# Shaping a minibinder against the bleomycin resistance protein

The starting design is a 68-residue minibinder that rests its strands against strands and loops of the bleomycin resistance protein.

Target sequence: MVNAAVTFGQPSPILRIFDDEKAREFYCHFLGFRLVWEHRFEPGLPLYAEVERAGLRLHLSGHHGDACPGSTVFVRMTGIRAFQAELLARNYGFARPGIEALPWGLVMEIADPFGNRLRFCEETPEA

Starting binder: NALERVKARIVEIVNERNPGSDFRIVFAPKRGDILYAFLKDMKSGAHHLAEALVKDGKIKGLSWRTLQ

The two are predicted to dock like this:
Amino acid sequence: MVNAAVTFGQPSPILRIFDDEKAREFYCHFLGFRLVWEHRFEPGLPLYAEVERAGLRLHLSGHHGDACPGSTVFVRMTGIRAFQAELLARNYGFARPGIEALPWGLVMEIADPFGNRLRFCEETPEA
Amino acid sequence: NALERVKARIVEIVNERNPGSDFRIVFAPKRGDILYAFLKDMKSGAHHLAEALVKDGKIKGLSWRTLQ
Repeated sequence: MVNAAVTFGQPSPILRIFDDEKAREFYCHFLGFRLVWEHRFEPGLPLYAEVERAGLRLHLSGHHGDACPGSTVFVRMTGIRAFQAELLARNYGFARPGIEALPWGLVMEIADPFGNRLRFCEETPEA
Repeated sequence: NALERVKARIVEIVNERNPGSDFRIVFAPKRGDILYAFLKDMKSGAHHLAEALVKDGKIKGLSWRTLQ
């Protein structure tokens, strides 16, 4: 029997932003993403950027209609308690994220300044 | 070089699909096999972001959308 497999890679979400400086502060300085590249057609026009951390790639778009505001992204990860500790140690005035223990894992949801949410989950390492 | 030929081909395709326009690439970062090309129409000022899958110096897929 021959099986023509379909596979999907990790998605690269496009998230709507409304303020470049707040986006850099939240994604790069607070969450520790690295800015990979950015583009603005003219001074005063919207930013488009790619940010990355530990294999998670996001596009941040200020363009009208390019991404829906208020998107939520679910992200599987490891090291969630260390990540939480890192965020709590930073003094950027963003909310202090909490970890919720659920049957399938530890979940930490963080809202950006624009209403997008990143829902990080470290799955339970059960036998 | 091969990358410049790919960029020229992208511009050619976009302009062929948009008669009367004069799109040109203003910034084109590459990540792995994906080339992101930011285009500006020199006639209307319209902006596109094109995404091209490039392998062995050839375009294997191309799509674009308007940025506002």

In the binder's second strand, Phe38 nestles among the target's Trp37, His39, Phe41 and Tyr48. The binder's Val26, Phe27, Pro29, Tyr36, His47 and Leu49 lean on the same aromatic patch. Salt bridges join binder Arg31, Lys40 and Arg65 to target Glu50, Glu42 and Asp66, respectively, and the binder's tail lies along target His63 and His64.

However plausible they look, all structures and binding effects here are computed, not measured. Each variant is made from and compared with the incumbent, the best design so far.

1. What happens when L67Q and Q68L swap the binder's last two residues? The swap is predicted to be strongly deleterious. In the incumbent, Leu67 rests on target His63, while Gln68 hydrogen-bonds through its backbone to target His63 and His64. The variant cannot be placed reliably. Losing leucine's nonpolar contact may matter, but either mutation could be responsible.

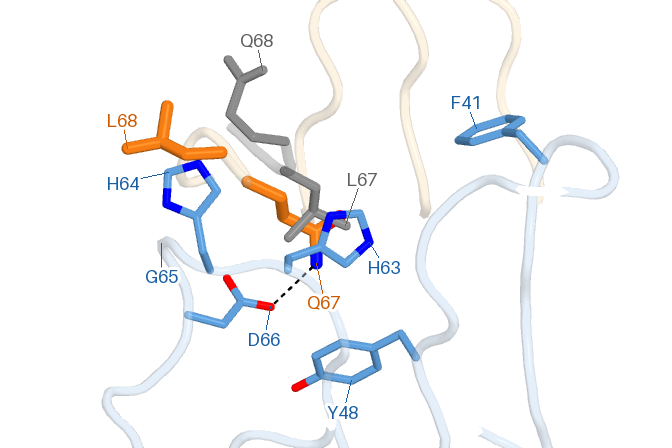
L67Q and Q68L near target His63 and His64, with old side chains in gray, new ones in orange and target residues in blue. In every panel, a dashed line is a polar contact in that particular model; the text goes by what most predictions agree on, which may be fewer bonds.

2. How do F27E and R65K, in the first and fourth strands, fare? They are expected to hurt. Binder Phe27 covers target Trp37 and His39, and Arg65 bonds to target Tyr48 and Asp66. No dependable pose emerges afterward. Glutamate probably suits the aromatic surface poorly, and lysine keeps arginine's charge without its broad hydrogen-bonding head.

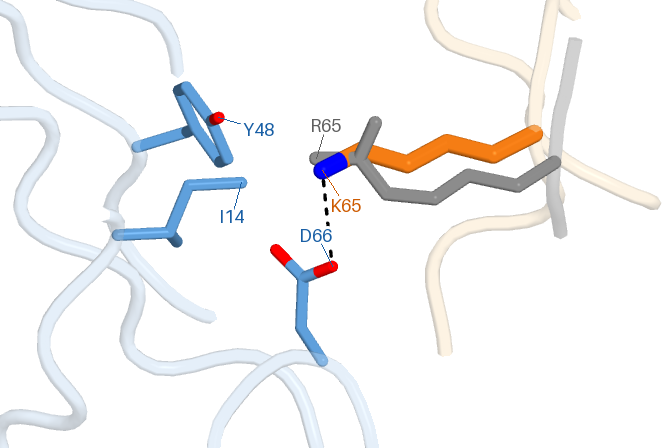
R65K beside target Ile14, Tyr48 and Asp66.

3. What about P29V in the first strand with H48M in the third? This pair is predicted to be beneficial, and the variant becomes the incumbent. Valine sits against target Trp37 as proline did, while binder position 48 only grazes target Phe41 either way. Binder Arg31 trades its packing against target Arg57 for contact with Val36 and Trp37 and a salt bridge to Glu52. Valine generally suits a strand better than proline and may help position Arg31, though neither mutation is tested alone.

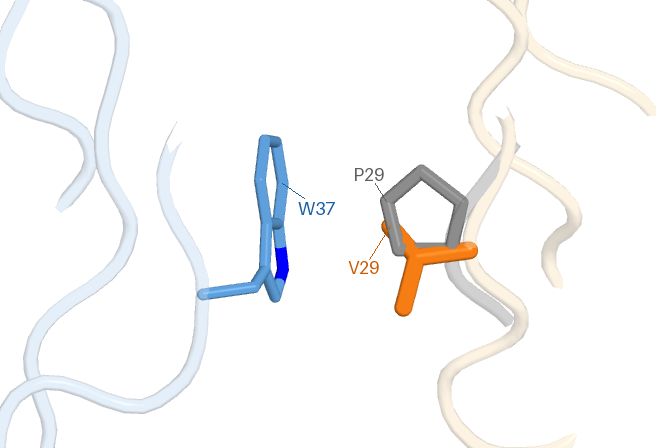
P29V next to target Trp37.

4. What comes of R65K and L67R, near the binder's C-terminus? The combination is predicted to be severely damaging. The incumbent uses Arg65 to hold target Tyr48 and Asp66, and Leu67 to cover target His63, whereas the variant's placement is uncertain. Altering neighboring anchors together may loosen this whole end of the interface.

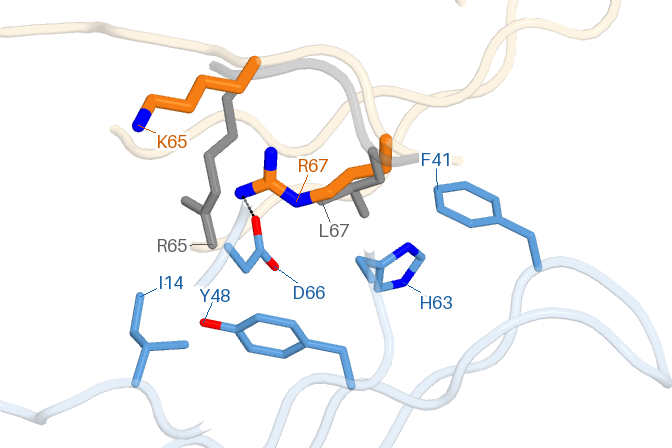
R65K and L67R with target Tyr48, His63 and Asp66.

5. Does G61S, in the fourth strand, make a difference? It is predicted to be helpful and is carried forward. Neither glycine nor serine keeps up any contact with the target, so the interface does not explain the gain. One possibility is that serine, being less flexible, steadies the strand that carries binder Arg65.

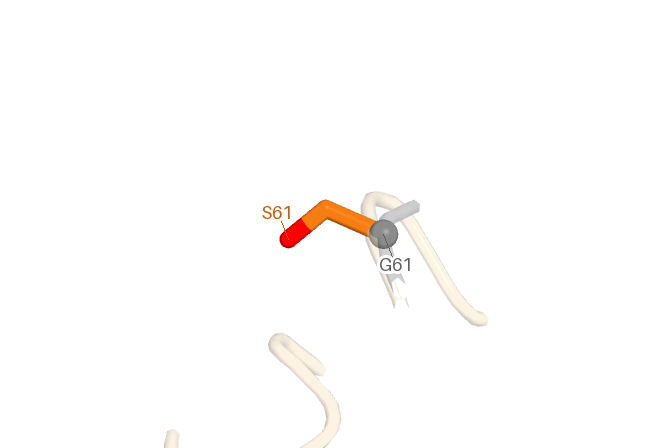
G61S, with no target residue near enough to draw.

6. How does the binder respond to R24K and G32D? The change is predicted to be neutral, so the incumbent stays. Position 24, in the binder's first strand, engages the target with neither side chain. In a binder loop, Asp32 forms a salt bridge to target Arg57 where glycine had no lasting contact. An exposed ion pair may do little more than repay the cost of displacing water.

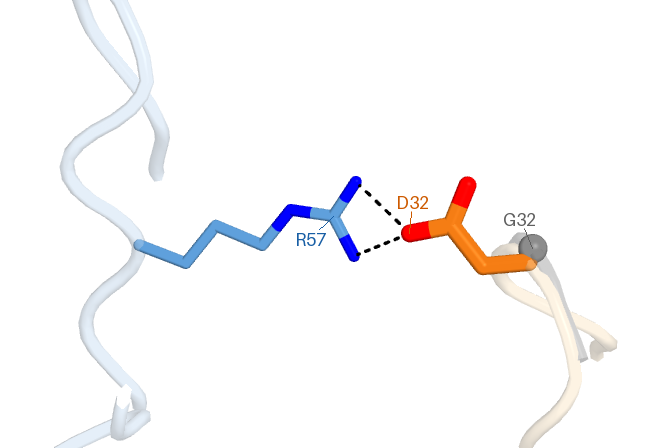
G32D beside target Arg57.

7. What does L67G do to the tail? It is expected to hurt badly. Leucine lies against target His63, which glycine hardly reaches, and binder Arg65 loses its hydrogen bond to target Tyr48. Added packing of binder Phe27 on target Trp37, and binder Leu49 on target His63, does not compensate. This lone mutation suggests that Leu67 both supplies contact and keeps the nearby chain in position.

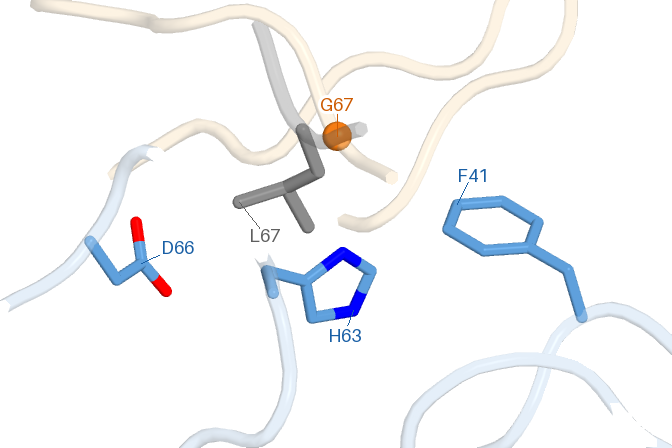
L67G among target Phe41, His63 and Asp66.

8. What if G32D comes with the first-strand mutation K30L? The pair is predicted to be tolerated, with no real gain, and is not kept. Binder Asp32 again pairs with target Arg57, while neither lysine nor leucine at binder position 30 holds on to the target. Once more, an extra salt bridge does not guarantee a better design.

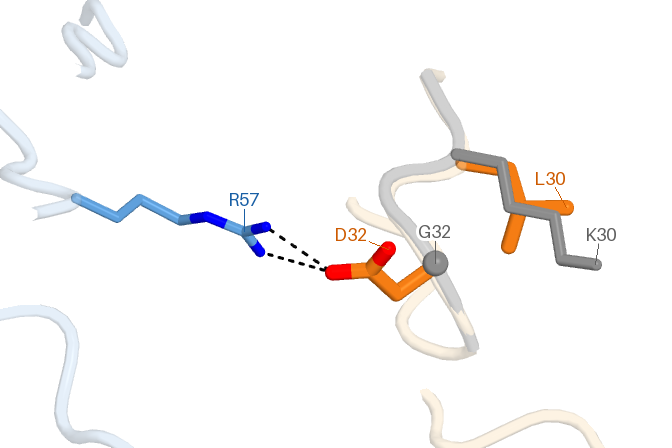
K30L and G32D, shown with target Arg57.

9. Where do F27K and H47R, in the first and third strands, lead? Together they are predicted to be harmful. Binder Lys27 keeps phenylalanine's contact with target His39 and adds a hydrogen bond to the backbone of Glu38. Binder Arg47 keeps histidine's contact with target Phe41 and also reaches Leu45, but binder Arg31 stops packing against target Glu50. Partly burying new charges may cost more than the added contacts return.

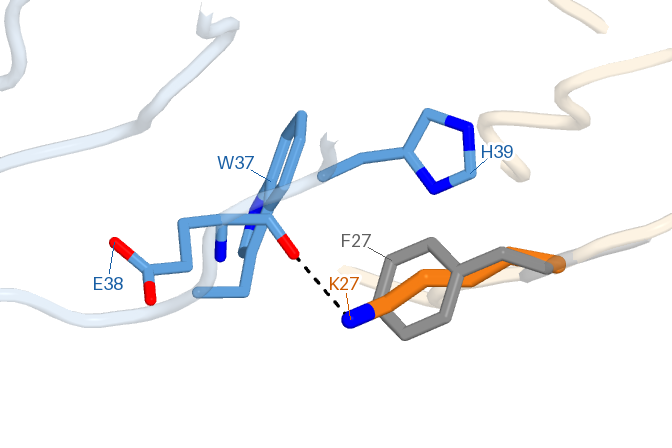
F27K alongside target Trp37, Glu38 and His39.

10. What is the effect of V29L in the first strand with Q68H at the terminus? It is predicted to be deleterious. Binder Leu29 still meets target Trp37, and His68 preserves the backbone hydrogen bonds to target His63 and His64. The visible loss is again binder Arg31's packing against target Glu50. The larger leucine might nudge that arginine, but the contacts explain little here.

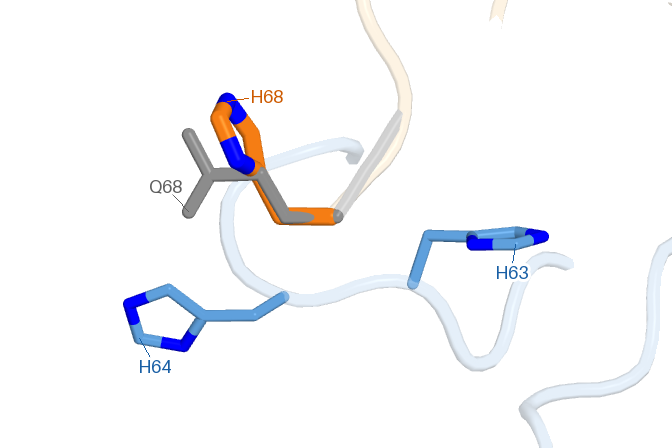
Q68H next to target His63 and His64.

11. How do R31M in the first strand and L49F in the third turn out? They are predicted to be highly damaging. Binder Met31 retains contact with target Val36 and Trp37 but cannot make arginine's salt bridges to Glu50 and Glu52. Binder Phe49 rests on target Tyr48, as leucine did. The missing charge is the likelier cause, although the bulkier ring may contribute.

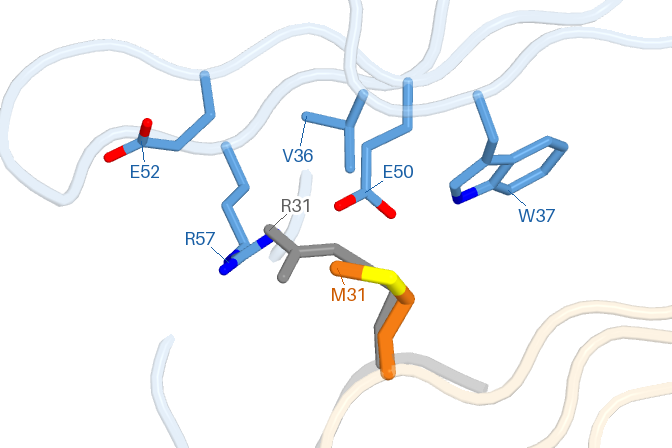
R31M with target Val36, Trp37, Glu50 and Glu52.

12. Does the loop mutation M42Q change anything? It is predicted to be harmless but no improvement, and the incumbent stands. Binder position 42 has no persistent contact with the target as methionine or glutamine, which probably explains why added polarity matters so little.

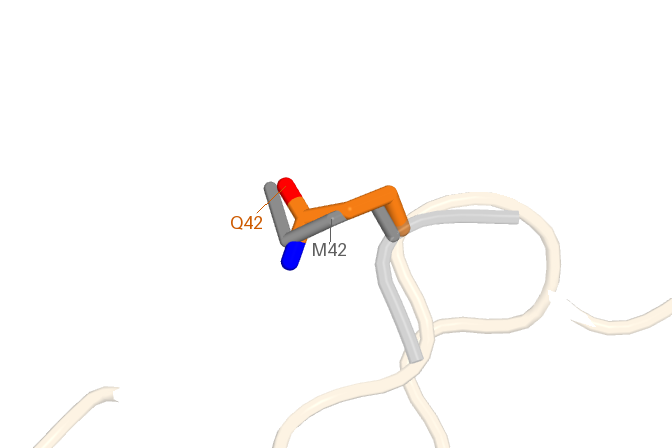
M42Q, with no target residue within drawing distance.

13. What follows from H47V and R65E, in the third and fourth strands? These mutations are expected to hurt greatly. The incumbent's His47 leans on target Phe41, and its Arg65 bonds to target Tyr48 and Asp66. The variant has no trustworthy pose, but a glutamate in arginine's place would presumably repel that aspartate. The smaller valine's share of the loss is unknown.

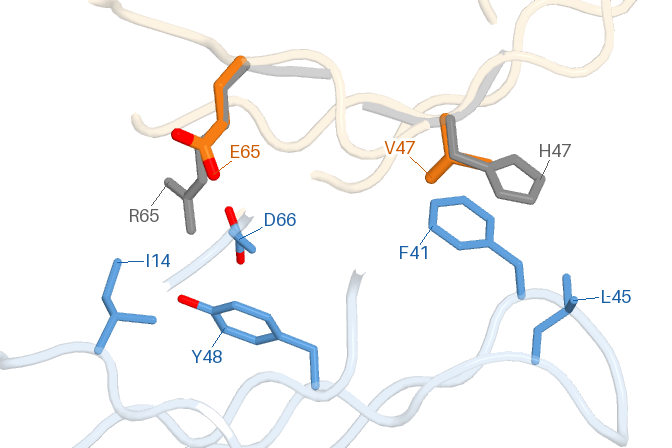
H47V and R65E laid onto the incumbent's pose, near target Phe41, Tyr48 and Asp66.

14. And G32D together with L53E, in the third strand? This variant is predicted to be advantageous, and both mutations enter the incumbent. Binder Asp32 makes the salt bridge to target Arg57 that glycine cannot, while binder position 53 has no stable target contact before or after. Because G32D brought no gain with other partners, the benefit may come from L53E or from the combination. The contacts do not settle it.

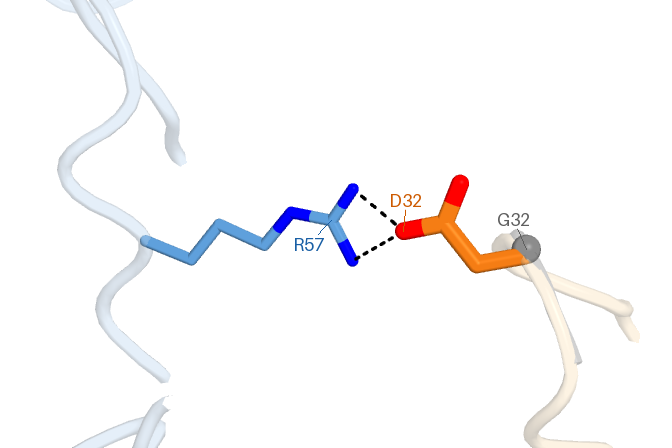
G32D and target Arg57 in close-up.

15. What results when V29L accompanies F38V in the neighboring strand? The outcome is predicted to be very harmful. In the incumbent, Val29 touches target Trp37, and Phe38 spans target Trp37, His39, Phe41 and Tyr48. The variant finds no convincing placement. Valine is probably too small to replace the ring, which fits the milder loss when V29L came with Q68H, though F38V is not isolated.

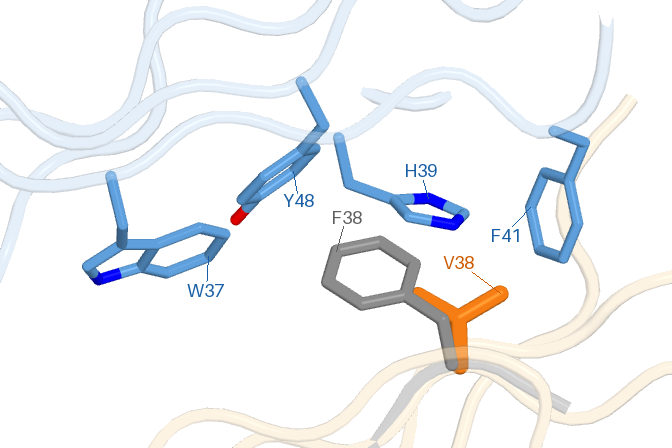
F38V laid onto the incumbent's pose, among target Trp37, His39, Phe41 and Tyr48.

16. How does the design fare with R31F in the first strand and Q68T in the tail? The pairing is predicted to be strongly deleterious. Binder Phe31 lies against target Val36, Glu50 and Arg57, but arginine's salt bridges are gone. Binder Thr68 keeps the backbone hydrogen bond to target His63, while the one to His64 gives way to simple packing. A new hydrogen bond from binder Tyr36 to target Arg57 apparently cannot offset these losses.

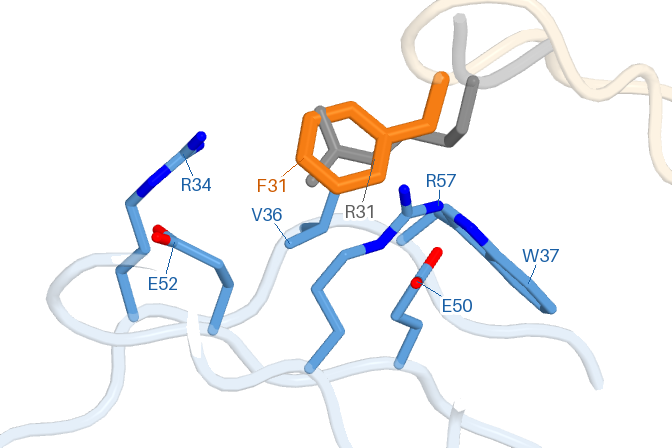
R31F with target Val36, Trp37, Glu50, Glu52 and Arg57.

17. What does reversing a charge with R31D do? It is predicted to be severely damaging. Binder Arg31 lies across target Val36 and Trp37 and pairs with Glu50 and Glu52, despite the target's Arg34 and Arg57 nearby. Aspartate gains a salt bridge to target Arg57, but gives up those contacts and sits close to the like charge of Glu50. This mixed-charge patch seems to prefer a long, positive side chain.

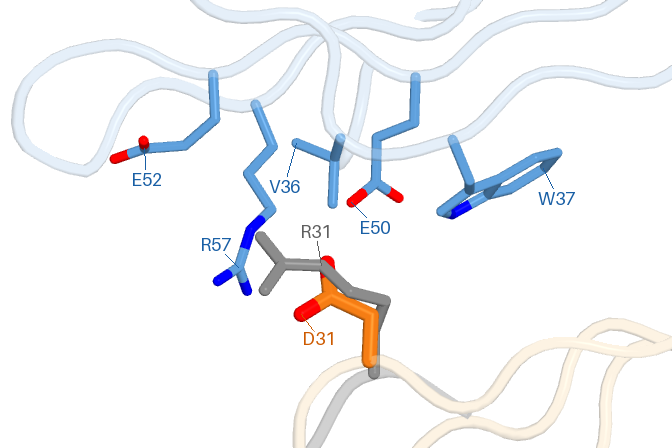
R31D among target Val36, Trp37, Glu50, Glu52 and Arg57.

The best design overall is variant 14, which carries P29V, G32D, H48M, L53E and G61S. Relative to the start, this set is predicted to be highly beneficial, and the interface is modelled with confidence.

Final binder: NALERVKARIVEIVNERNPGSDFRIVFAVKRDDILYAFLKDMKSGAHMLAEAEVKDGKIKSLSWRTLQ

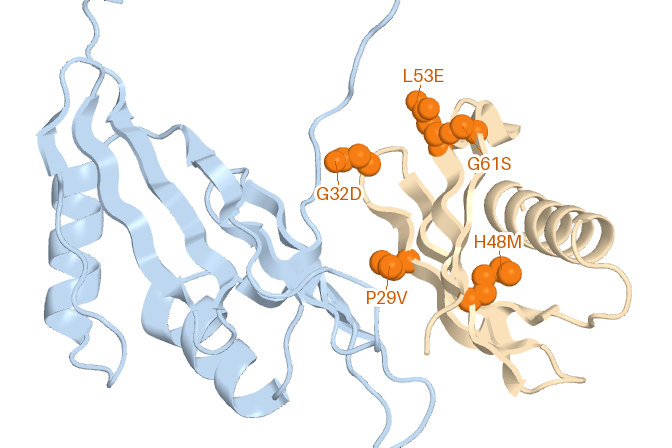
The whole final complex, with the target in pale blue, the binder in pale orange and side chains that differ from the start as orange spheres.

What does this target want from a binder? The predictions favor covering its aromatic patch with a large ring at binder position 38, surrounded by Val26, Phe27, Val29, Tyr36, His47 and Leu49. They favor arginine at binder position 31, for target Glu50 and Glu52, and at position 65, for target Tyr48 and Asp66. In the tail, they favor Leu67 against target His63, with the backbone of Gln68 bonding to the same target loop. Away from the interface, serine is preferred to glycine at binder position 61, while the salt bridge from binder Asp32 shows no clear benefit of its own.

The predictions argue against stripping the side chain from binder Leu67 or reversing the charge of Arg31. With less certainty, because the mutations came in pairs, they also discourage making binder position 31 nonpolar, shrinking Phe38, putting leucine at 29 or a charge at 27, and replacing Arg65, even with lysine.